The target is RNA 2',3'-cyclic phosphodiesterase from an Acidobacteriota bacterium.

Target sequence: MRLFTAVELEQEARAALGMLQRSYARSGAVRMTPPESLHLTLRFFGEWPEQRLPELIAALDAIPAGPALRLQPLGLRFLPTPASPRVFILLLEARPELLQLQRAIEEQARSLGMEPERRVFLPHITLGRVRDVRQAVRLAEALREAEAPALEAIDATNFALIQSTLGPQGAVYRTLRRWDLTPPA

Starting minibinder sequence: SIEDLVDEMDEIFEEYKNNLDKVRKKFEELAEKFGYEIVYYYESEELKIVIIVLRDKKTGKLYQFLFV

Predicted structure:
């Protein structure tokens, strides 16, 4: 089973980001992810043995409920770089509550025998993948020059364990389990 | 609705994209007509791109759009 943990988006946030995606699709640079598939990835588990699924769920169950999250957008970006764009993202602020949740999940992954994640955690929502590099470089230049302001903050009250399956139209996601975060007072 | 506003902005951009000064004037008129405030406006003649951020005057909600 291909598994990862993520913050799922509520319908209002998916609709708002879907509108943003449709607008930026006009550039021809990016093949946009379906809005229903938008998420903030916390940790990839990769190909996971189905017989070890109860063990993974039990490890994630052991994480104490943390505070609800406020996902603050920093802007639209391309990864790995604007000059070599492959992925179009909404960059998010690395707030302490989010980093604490990600570290807690990483600790459980380690306890299950996984190698430490080598990459620095960069909070983001993937909006799409580059399909025209020339147009993506043009869009990246415009975004850098524009320094466009504020996108709405996104509130999140859970995280999930998600199975990824490759279908004819791309990746298909199935939520296996959700964990609630502590709502604000 | 914001969708109707953006549809009309798309039509204006298609018609007048060789004159971004005129596009801007038309976008200002449309935003006012639909009850939106333009809180950010970027244009590039070289790239033929407009990026706009609109605030719904009633709700305060923000929307960002690209026109190419």
């Amino acid at each position: 089973m291909r598994l990862f943990t993520a913050v799922e988006l509520e319908q209002e946030a998916r609709a708002a980001l879907g509108m943003l995606q449709r607008s930026y699709a006009r550039s021809g640079a990016v093949r946009m992810t379906p809005p229903e598939s938008l998420h903030l990835t916390l940790r990839f588990f990769g190909e996971w043995p189905e017989q070890r699924l109860p063990e993974l769920i039990a490890a994630l169950d052991a994480i104490p409920a943390g505070p609800a999250l406020r996902l603050q957008p920093l802007g639209l970006r391309f990864l790995p770089t604007p000059a070599s764009p492959r992925v179009f993202i909404l960059l998010l602020e690395a707030r302490p509550e989010l980093l604490q949740l990600q570290r807690a999940i990483e600790e459980q992954a380690r306890s299950l025998g996984m190698e430490p994640e080598r990459r620095v955690f960069l909070p983001h929502i993937t909006l799409g993948r580059v399909r025209d590099v020339r147009q993506a470089v043009r869009l990246a230049e415009a975004l850098r020059e524009a320094e466009a302001p504020a996108l709405e903050a996104i509130d999140a009250t859970n995280f999930a364990l998600i199975q990824s399956t490759l279908g004819p139209q791309g990746a298909v996601y199935r939520t296996l389990r959700r964990w609630d975060l502590t709502p604000p007072a | 609705s914001i969708e109707d506003l953006v549809d009309e902005m798309d039509e204006i951009f298609e018609e007048y994209k060789n004159n971004l000064d005129k596009v801007r004037k038309k976008f200002e008129e449309l935003a006012e007509k639909f009850g939106y405030e333009i809180v950010y406006y970027y244009e590039s003649e070289e790239l033929k791109i407009v990026i706009i951020v609109l605030r719904d005057k009633k709700t305060g909600k923000l929307y960002q759009f690209l026109f190419v």

Nothing here is measured; every structure and outcome is a computed prediction.

Round 1. Do E to N at loop position 45, and L to K at position 62 and F to Q at position 65 in strand 3, weaken the binder's predicted binding?

Result: No, they strengthen it, and this variant becomes the current lead. Binder Q65 trades phenylalanine's packing against target M19 and S23 for a hydrogen bond to S23, plausibly suiting that polar spot. Binder K62 keeps the backbone bond to target E152, and position 45 still makes no lasting contact. No single mutation can take the credit.

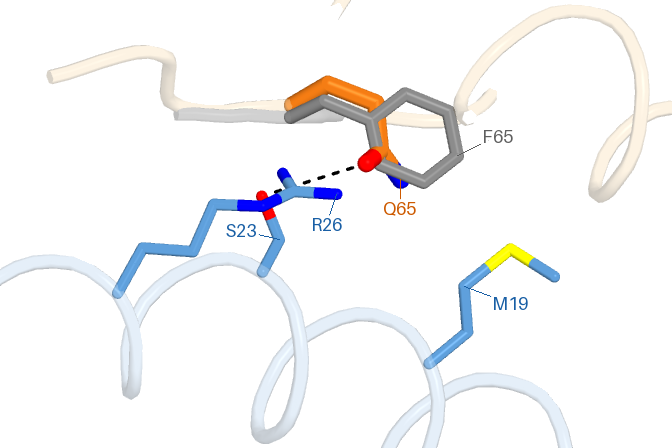
F to Q at position 65, with the old side chain gray, the new one orange and target M19, S23 and R26 blue. These views use one predicted model apiece and draw its polar contacts as dashes; the text counts only contacts that most of the models share.

Round 2. Do Y to F at position 40 (strand 1) and I to Q at position 51 (strand 2) give the target a stronger partner than the current lead?

Result: No, a far weaker one is predicted, with no reliable binding mode. Phenylalanine lacks the hydroxyl that bonds to target A146's backbone, while glutamine brings polarity near target Y24, A142 and L143, which isoleucine only grazes. Either could be responsible.

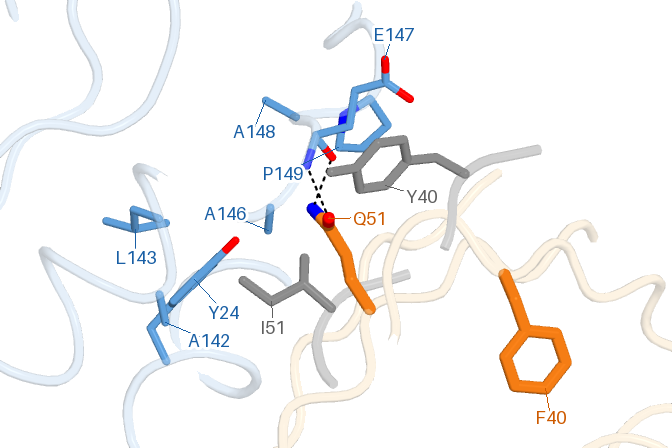
Y to F at position 40 and I to Q at position 51, near target Y24, L143 and A146.

Round 3. Does Q to N at position 64, in strand 3, improve binding, or is it a liability?

Result: Neither; it is predicted to be about neutral and is not kept. The shorter amide still hydrogen-bonds to target Y24 and rests against L20, Y24 and L151.

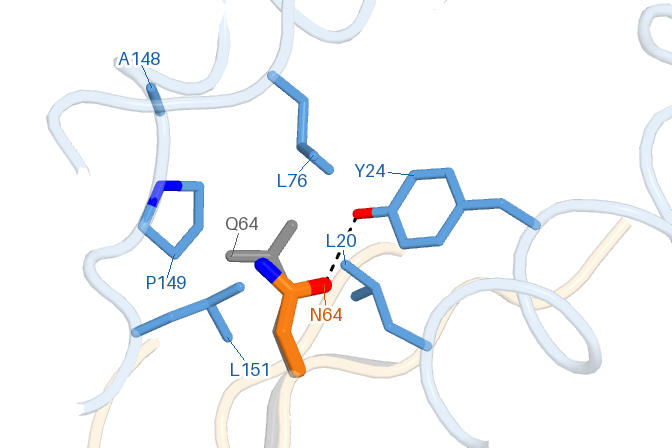
Q to N at position 64, near target L20, Y24 and L151.

Round 4. Do Y to V at position 40, plus G to M at position 60 and L to F at position 66 in strand 3, leave binding intact?

Result: No, they severely impair predicted binding, leaving the binder's placement uncertain. Valine may cover target A146, A148 and P149 poorly, and phenylalanine may crowd target Y24 and L139. Binder G60 only brushes target E152, so its role is unclear.

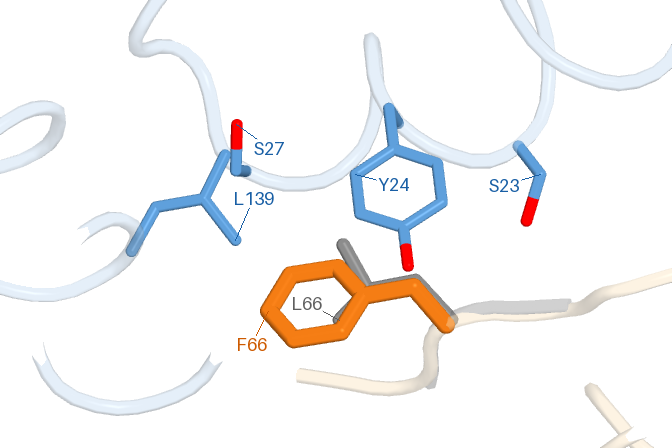
L to F at position 66, overlaid on the earlier pose near target Y24 and L139.

Round 5. Do I to V at position 2 (helix 1), Y to S at position 40 and Y to E at position 42 (strand 1) give better affinity than the current lead has?

Result: No, far poorer predicted affinity, without a convincing complex. The mutations shorten the side chain touching target M19 and remove both rings lying along target A142, E145, A146 and P149. The new glutamate may also repel target E145.

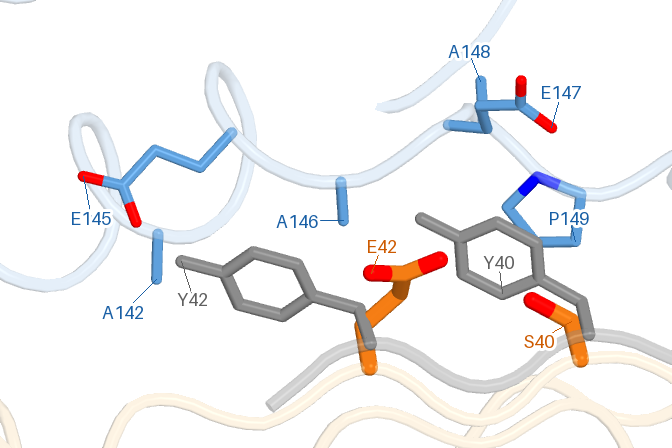
Y to S at position 40 and Y to E at position 42, near target E145, A146 and P149.

Round 6. Does Q to K at position 65 weaken predicted binding?

Result: Yes, greatly, and no dependable pose emerges. Binder Q65 hydrogen-bonds to target S23. Lysine puts a positive charge near target R22 and R26, so repulsion is a likely cause.

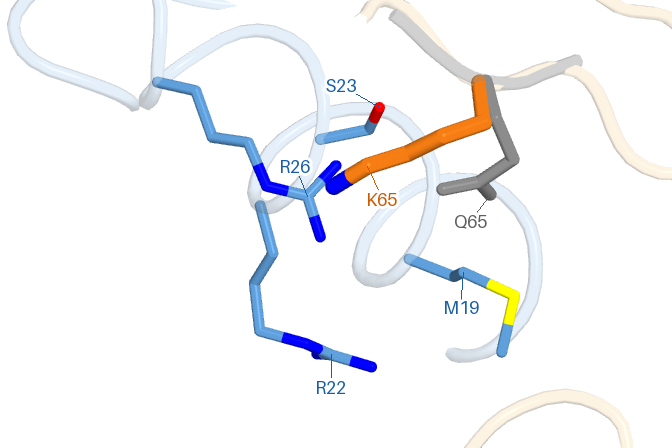
Q to K at position 65, overlaid on the earlier pose near target R22, S23 and R26.

Round 7. Does D to L at position 10, in helix 1, give the target a stronger partner?

Result: Yes, a stronger predicted partner, which becomes the current lead. Leucine gives up the salt bridge to target R26 but still lies against it, perhaps favoring arginine's hydrocarbon stem. Binder Q65 gains a hydrogen bond to R26, which may compensate, and binder L66 now touches target S27.

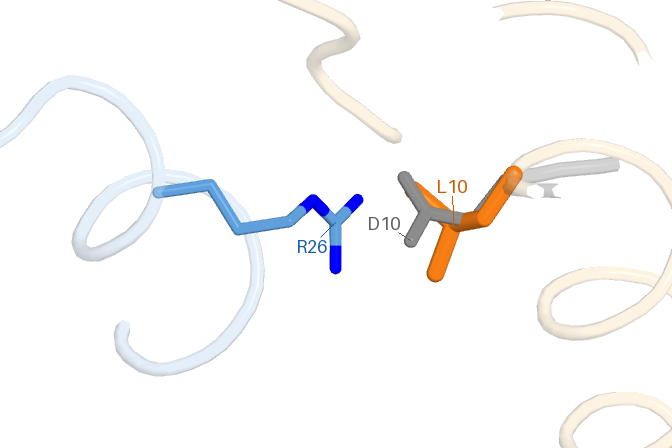
D to L at position 10, beside target R26.

Round 8. Do K to L at position 48 (strand 2), Y to L at position 63 and F to I at position 67 (both strand 3) improve binding, or are they a liability?

Result: They are a major predicted liability, with no trustworthy docking. Binder Y63 leans on target M19 and binder F67 skims target R26, so losing these rings may cost packing. Binder K48 bonds to target R138 through the backbone, which leucine could in principle preserve.

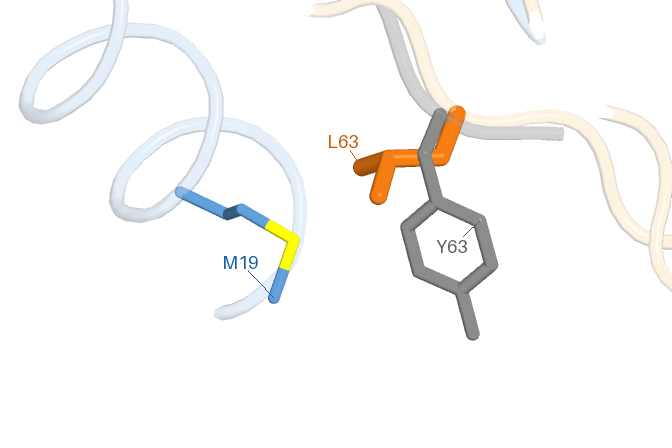
Y to L at position 63, overlaid on the earlier pose near target M19.

Round 9. Do K to R at position 62 and Q to S at position 65 leave binding intact?

Result: No, they impair predicted binding. Binder S65 still hydrogen-bonds to target S23 and R26, and position 62 stays in marginal contact with target E152, now also grazing P149. The contacts do not explain the decline.

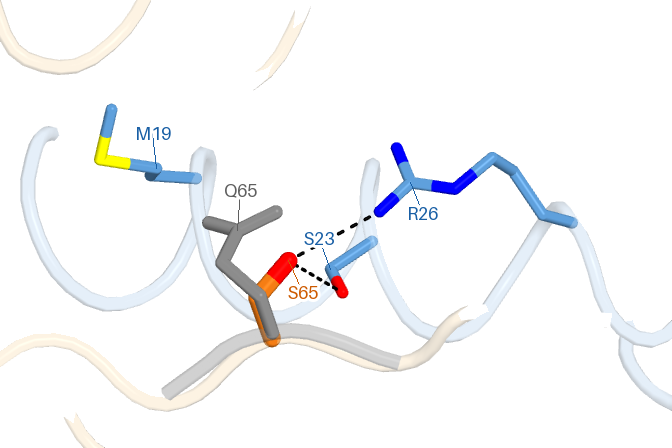
Q to S at position 65, near target M19, S23 and R26.

Round 10. Do Y to F at position 40 and Q to N at position 64 give better affinity than the current lead has?

Result: Yes, better predicted affinity, and both are kept. Binder F40 loses the hydrogen bond to target A146 but packs against A146 and P149. Binder N64 retains the bond to target Y24 and adds contact with L151. Their contributions cannot be separated, but the hydroxyl at position 40 appears dispensable, casting suspicion on glutamine at position 51 in round 2.

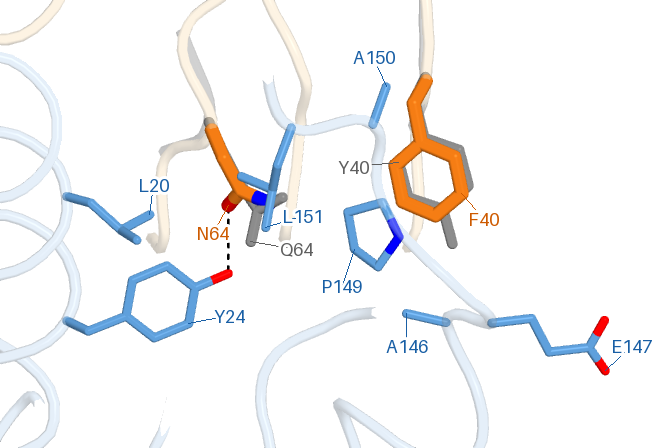
Y to F at position 40 and Q to N at position 64, near target Y24, A146, P149 and L151.

Round 11. Does F to L at position 40 weaken predicted binding?

Result: Yes, sharply, and the binder no longer docks reliably. Leucine is also hydrophobic, so target A146 and P149 probably need the broad, flat face of a ring. That would fit the setbacks involving valine and serine here.

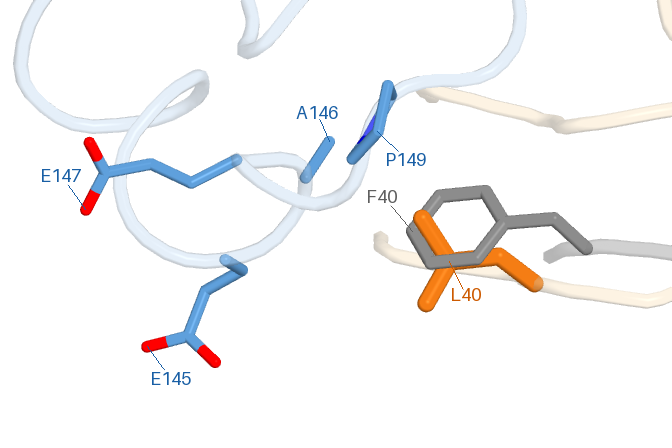
F to L at position 40, near target A146 and P149.

Round 12. Do Y to L at position 42 and V to M at position 53 (strand 2) give the target a stronger partner?

Result: No, a much weaker one is predicted, its placement unresolved. Leucine cannot reproduce tyrosine's hydrogen bond to target E145 or its ring packing along A142 and A146. Methionine may also fit poorly where valine meets target P149.

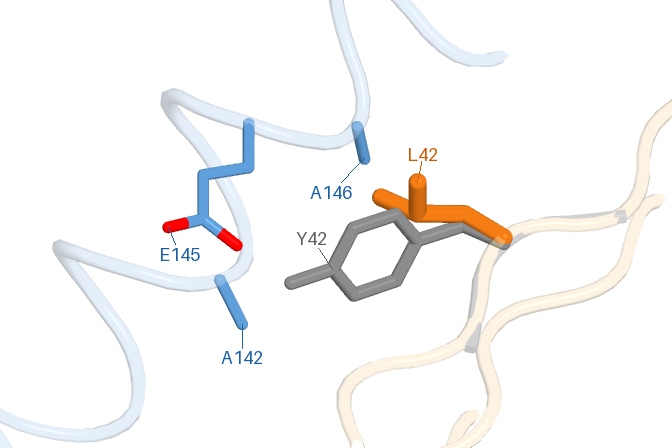
Y to L at position 42, overlaid on the earlier pose near target A142, E145 and A146.

Round 13. Do Y to R at position 42, I to M at position 51 and L to I at position 66 improve binding, or are they a liability?

Result: They are a severe predicted liability, yielding no credible pose. Losing binder Y42's ring is again a suspect. Isoleucine's branching may also disturb packing against target Y24, S27 and L139, and methionine may crowd target L143.

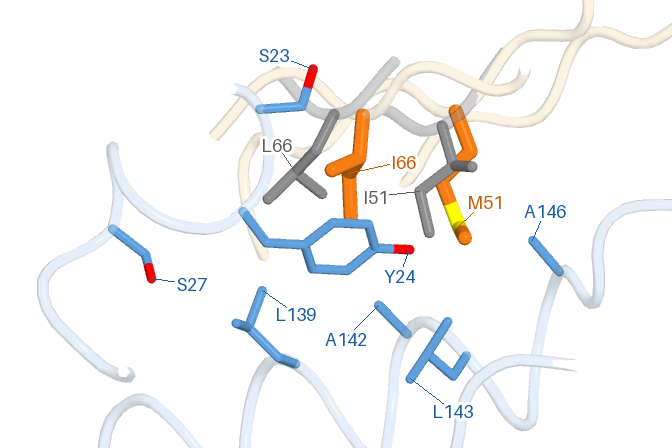
I to M at position 51 and L to I at position 66, near target Y24, L139 and L143.

Round 14. Does V to Y at position 53 leave binding intact?

Result: No, it impairs predicted binding. Where valine touches only target P149, tyrosine spans E147 to A150 and bonds to E147's backbone. However, binder I2 and F40 lose contact with target M19 and P149 respectively, and binder Y42 loses its bond to target E145. The added bulk seems to displace more valuable interactions.

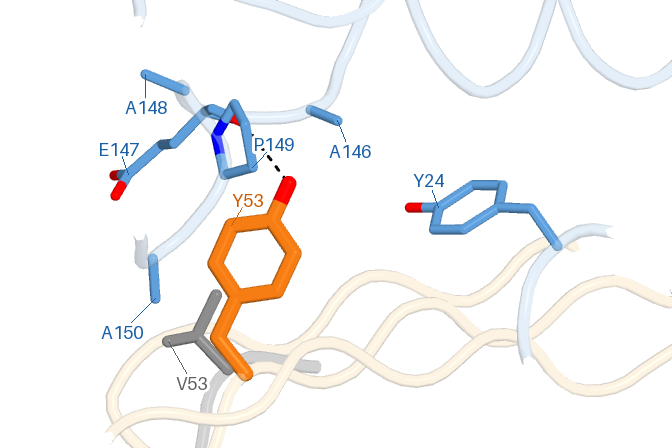
V to Y at position 53, near target E147, A148, P149 and A150.

Round 15. Do E to K at position 11 (helix 1) and V to T at position 68 (the terminal loop) give better affinity than the current lead has?

Result: Yes, better predicted affinity, and both are kept. Threonine exchanges valine's packing against target R26 for a hydrogen bond to target R138, while position 11 makes no persistent contact before or after. The new bond is a plausible explanation, though neither mutation is tested alone.

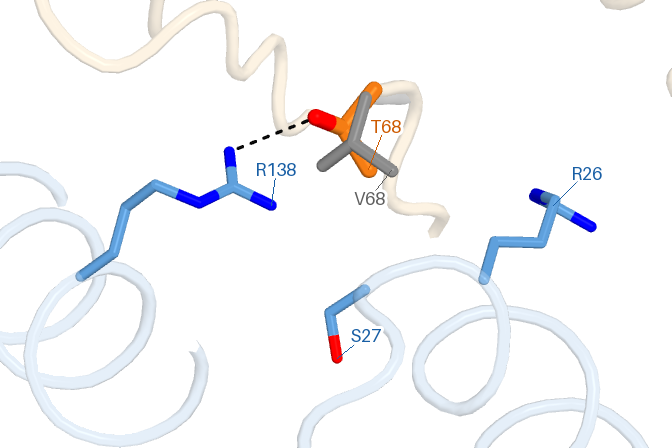
V to T at position 68, near target R26, S27 and R138.

Round 16. Does L to N at position 66 weaken predicted binding?

Result: Yes, drastically, leaving no well-defined complex. Binder L66 makes backbone hydrogen bonds to target S23 and R26 and nestles against target Y24. Asparagine has the same backbone, so the loss probably reflects a polar side chain replacing hydrophobic packing.

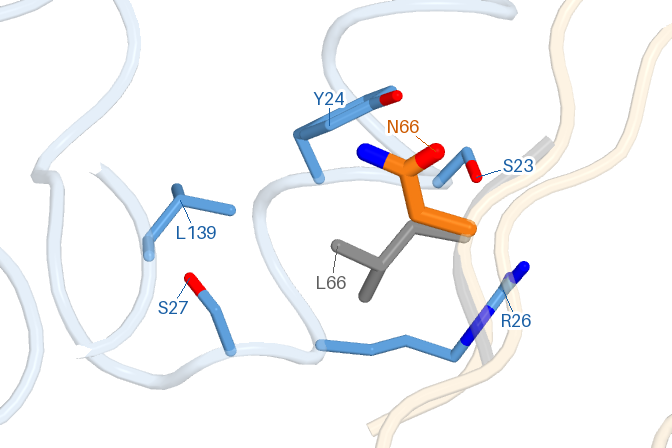
L to N at position 66, overlaid on the earlier pose near target S23, Y24 and R26.

The best design comes from round 15 and is predicted to bind far better than the start. It carries the mutations of rounds 1, 7, 10 and 15.

Final sequence: SIEDLVDEMLKIFEEYKNNLDKVRKKFEELAEKFGYEIVFYYESNELKIVIIVLRDKKTGKKYNQLFT

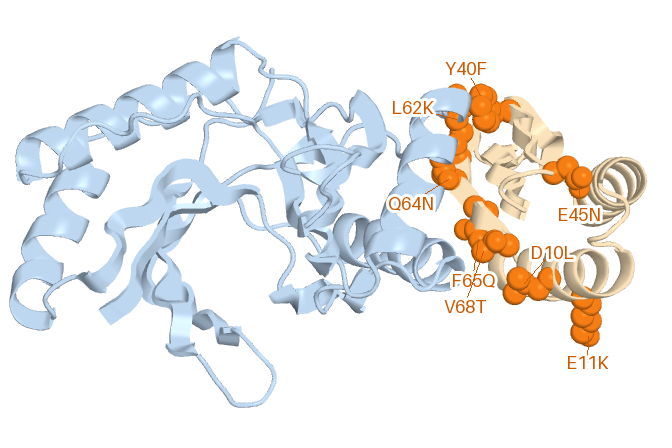
The final complex, with the target pale blue, the binder pale orange and side chains that differ from the start as orange spheres.

For this target, the predictions favor aromatic rings at binder positions 40 and 42, covering the target from A142 to P149, and leucine at position 66 against target Y24. Single mutations support this at 40 and 66, whereas the case for 42 rests on combined changes.

They also favor neutral hydrogen-bonding side chains: an amide at 64 for target Y24, glutamine at 65 for target S23 and R26, and probably threonine at 68 for target R138. Leucine at 10 suits target R26 better than aspartate does, while binder I2 and Y63 cover target M19.

The predictions argue against losing the ring at 40 or 42, placing lysine at 65 or asparagine at 66, adding bulk at 53 and, less certainly, making position 51 polar.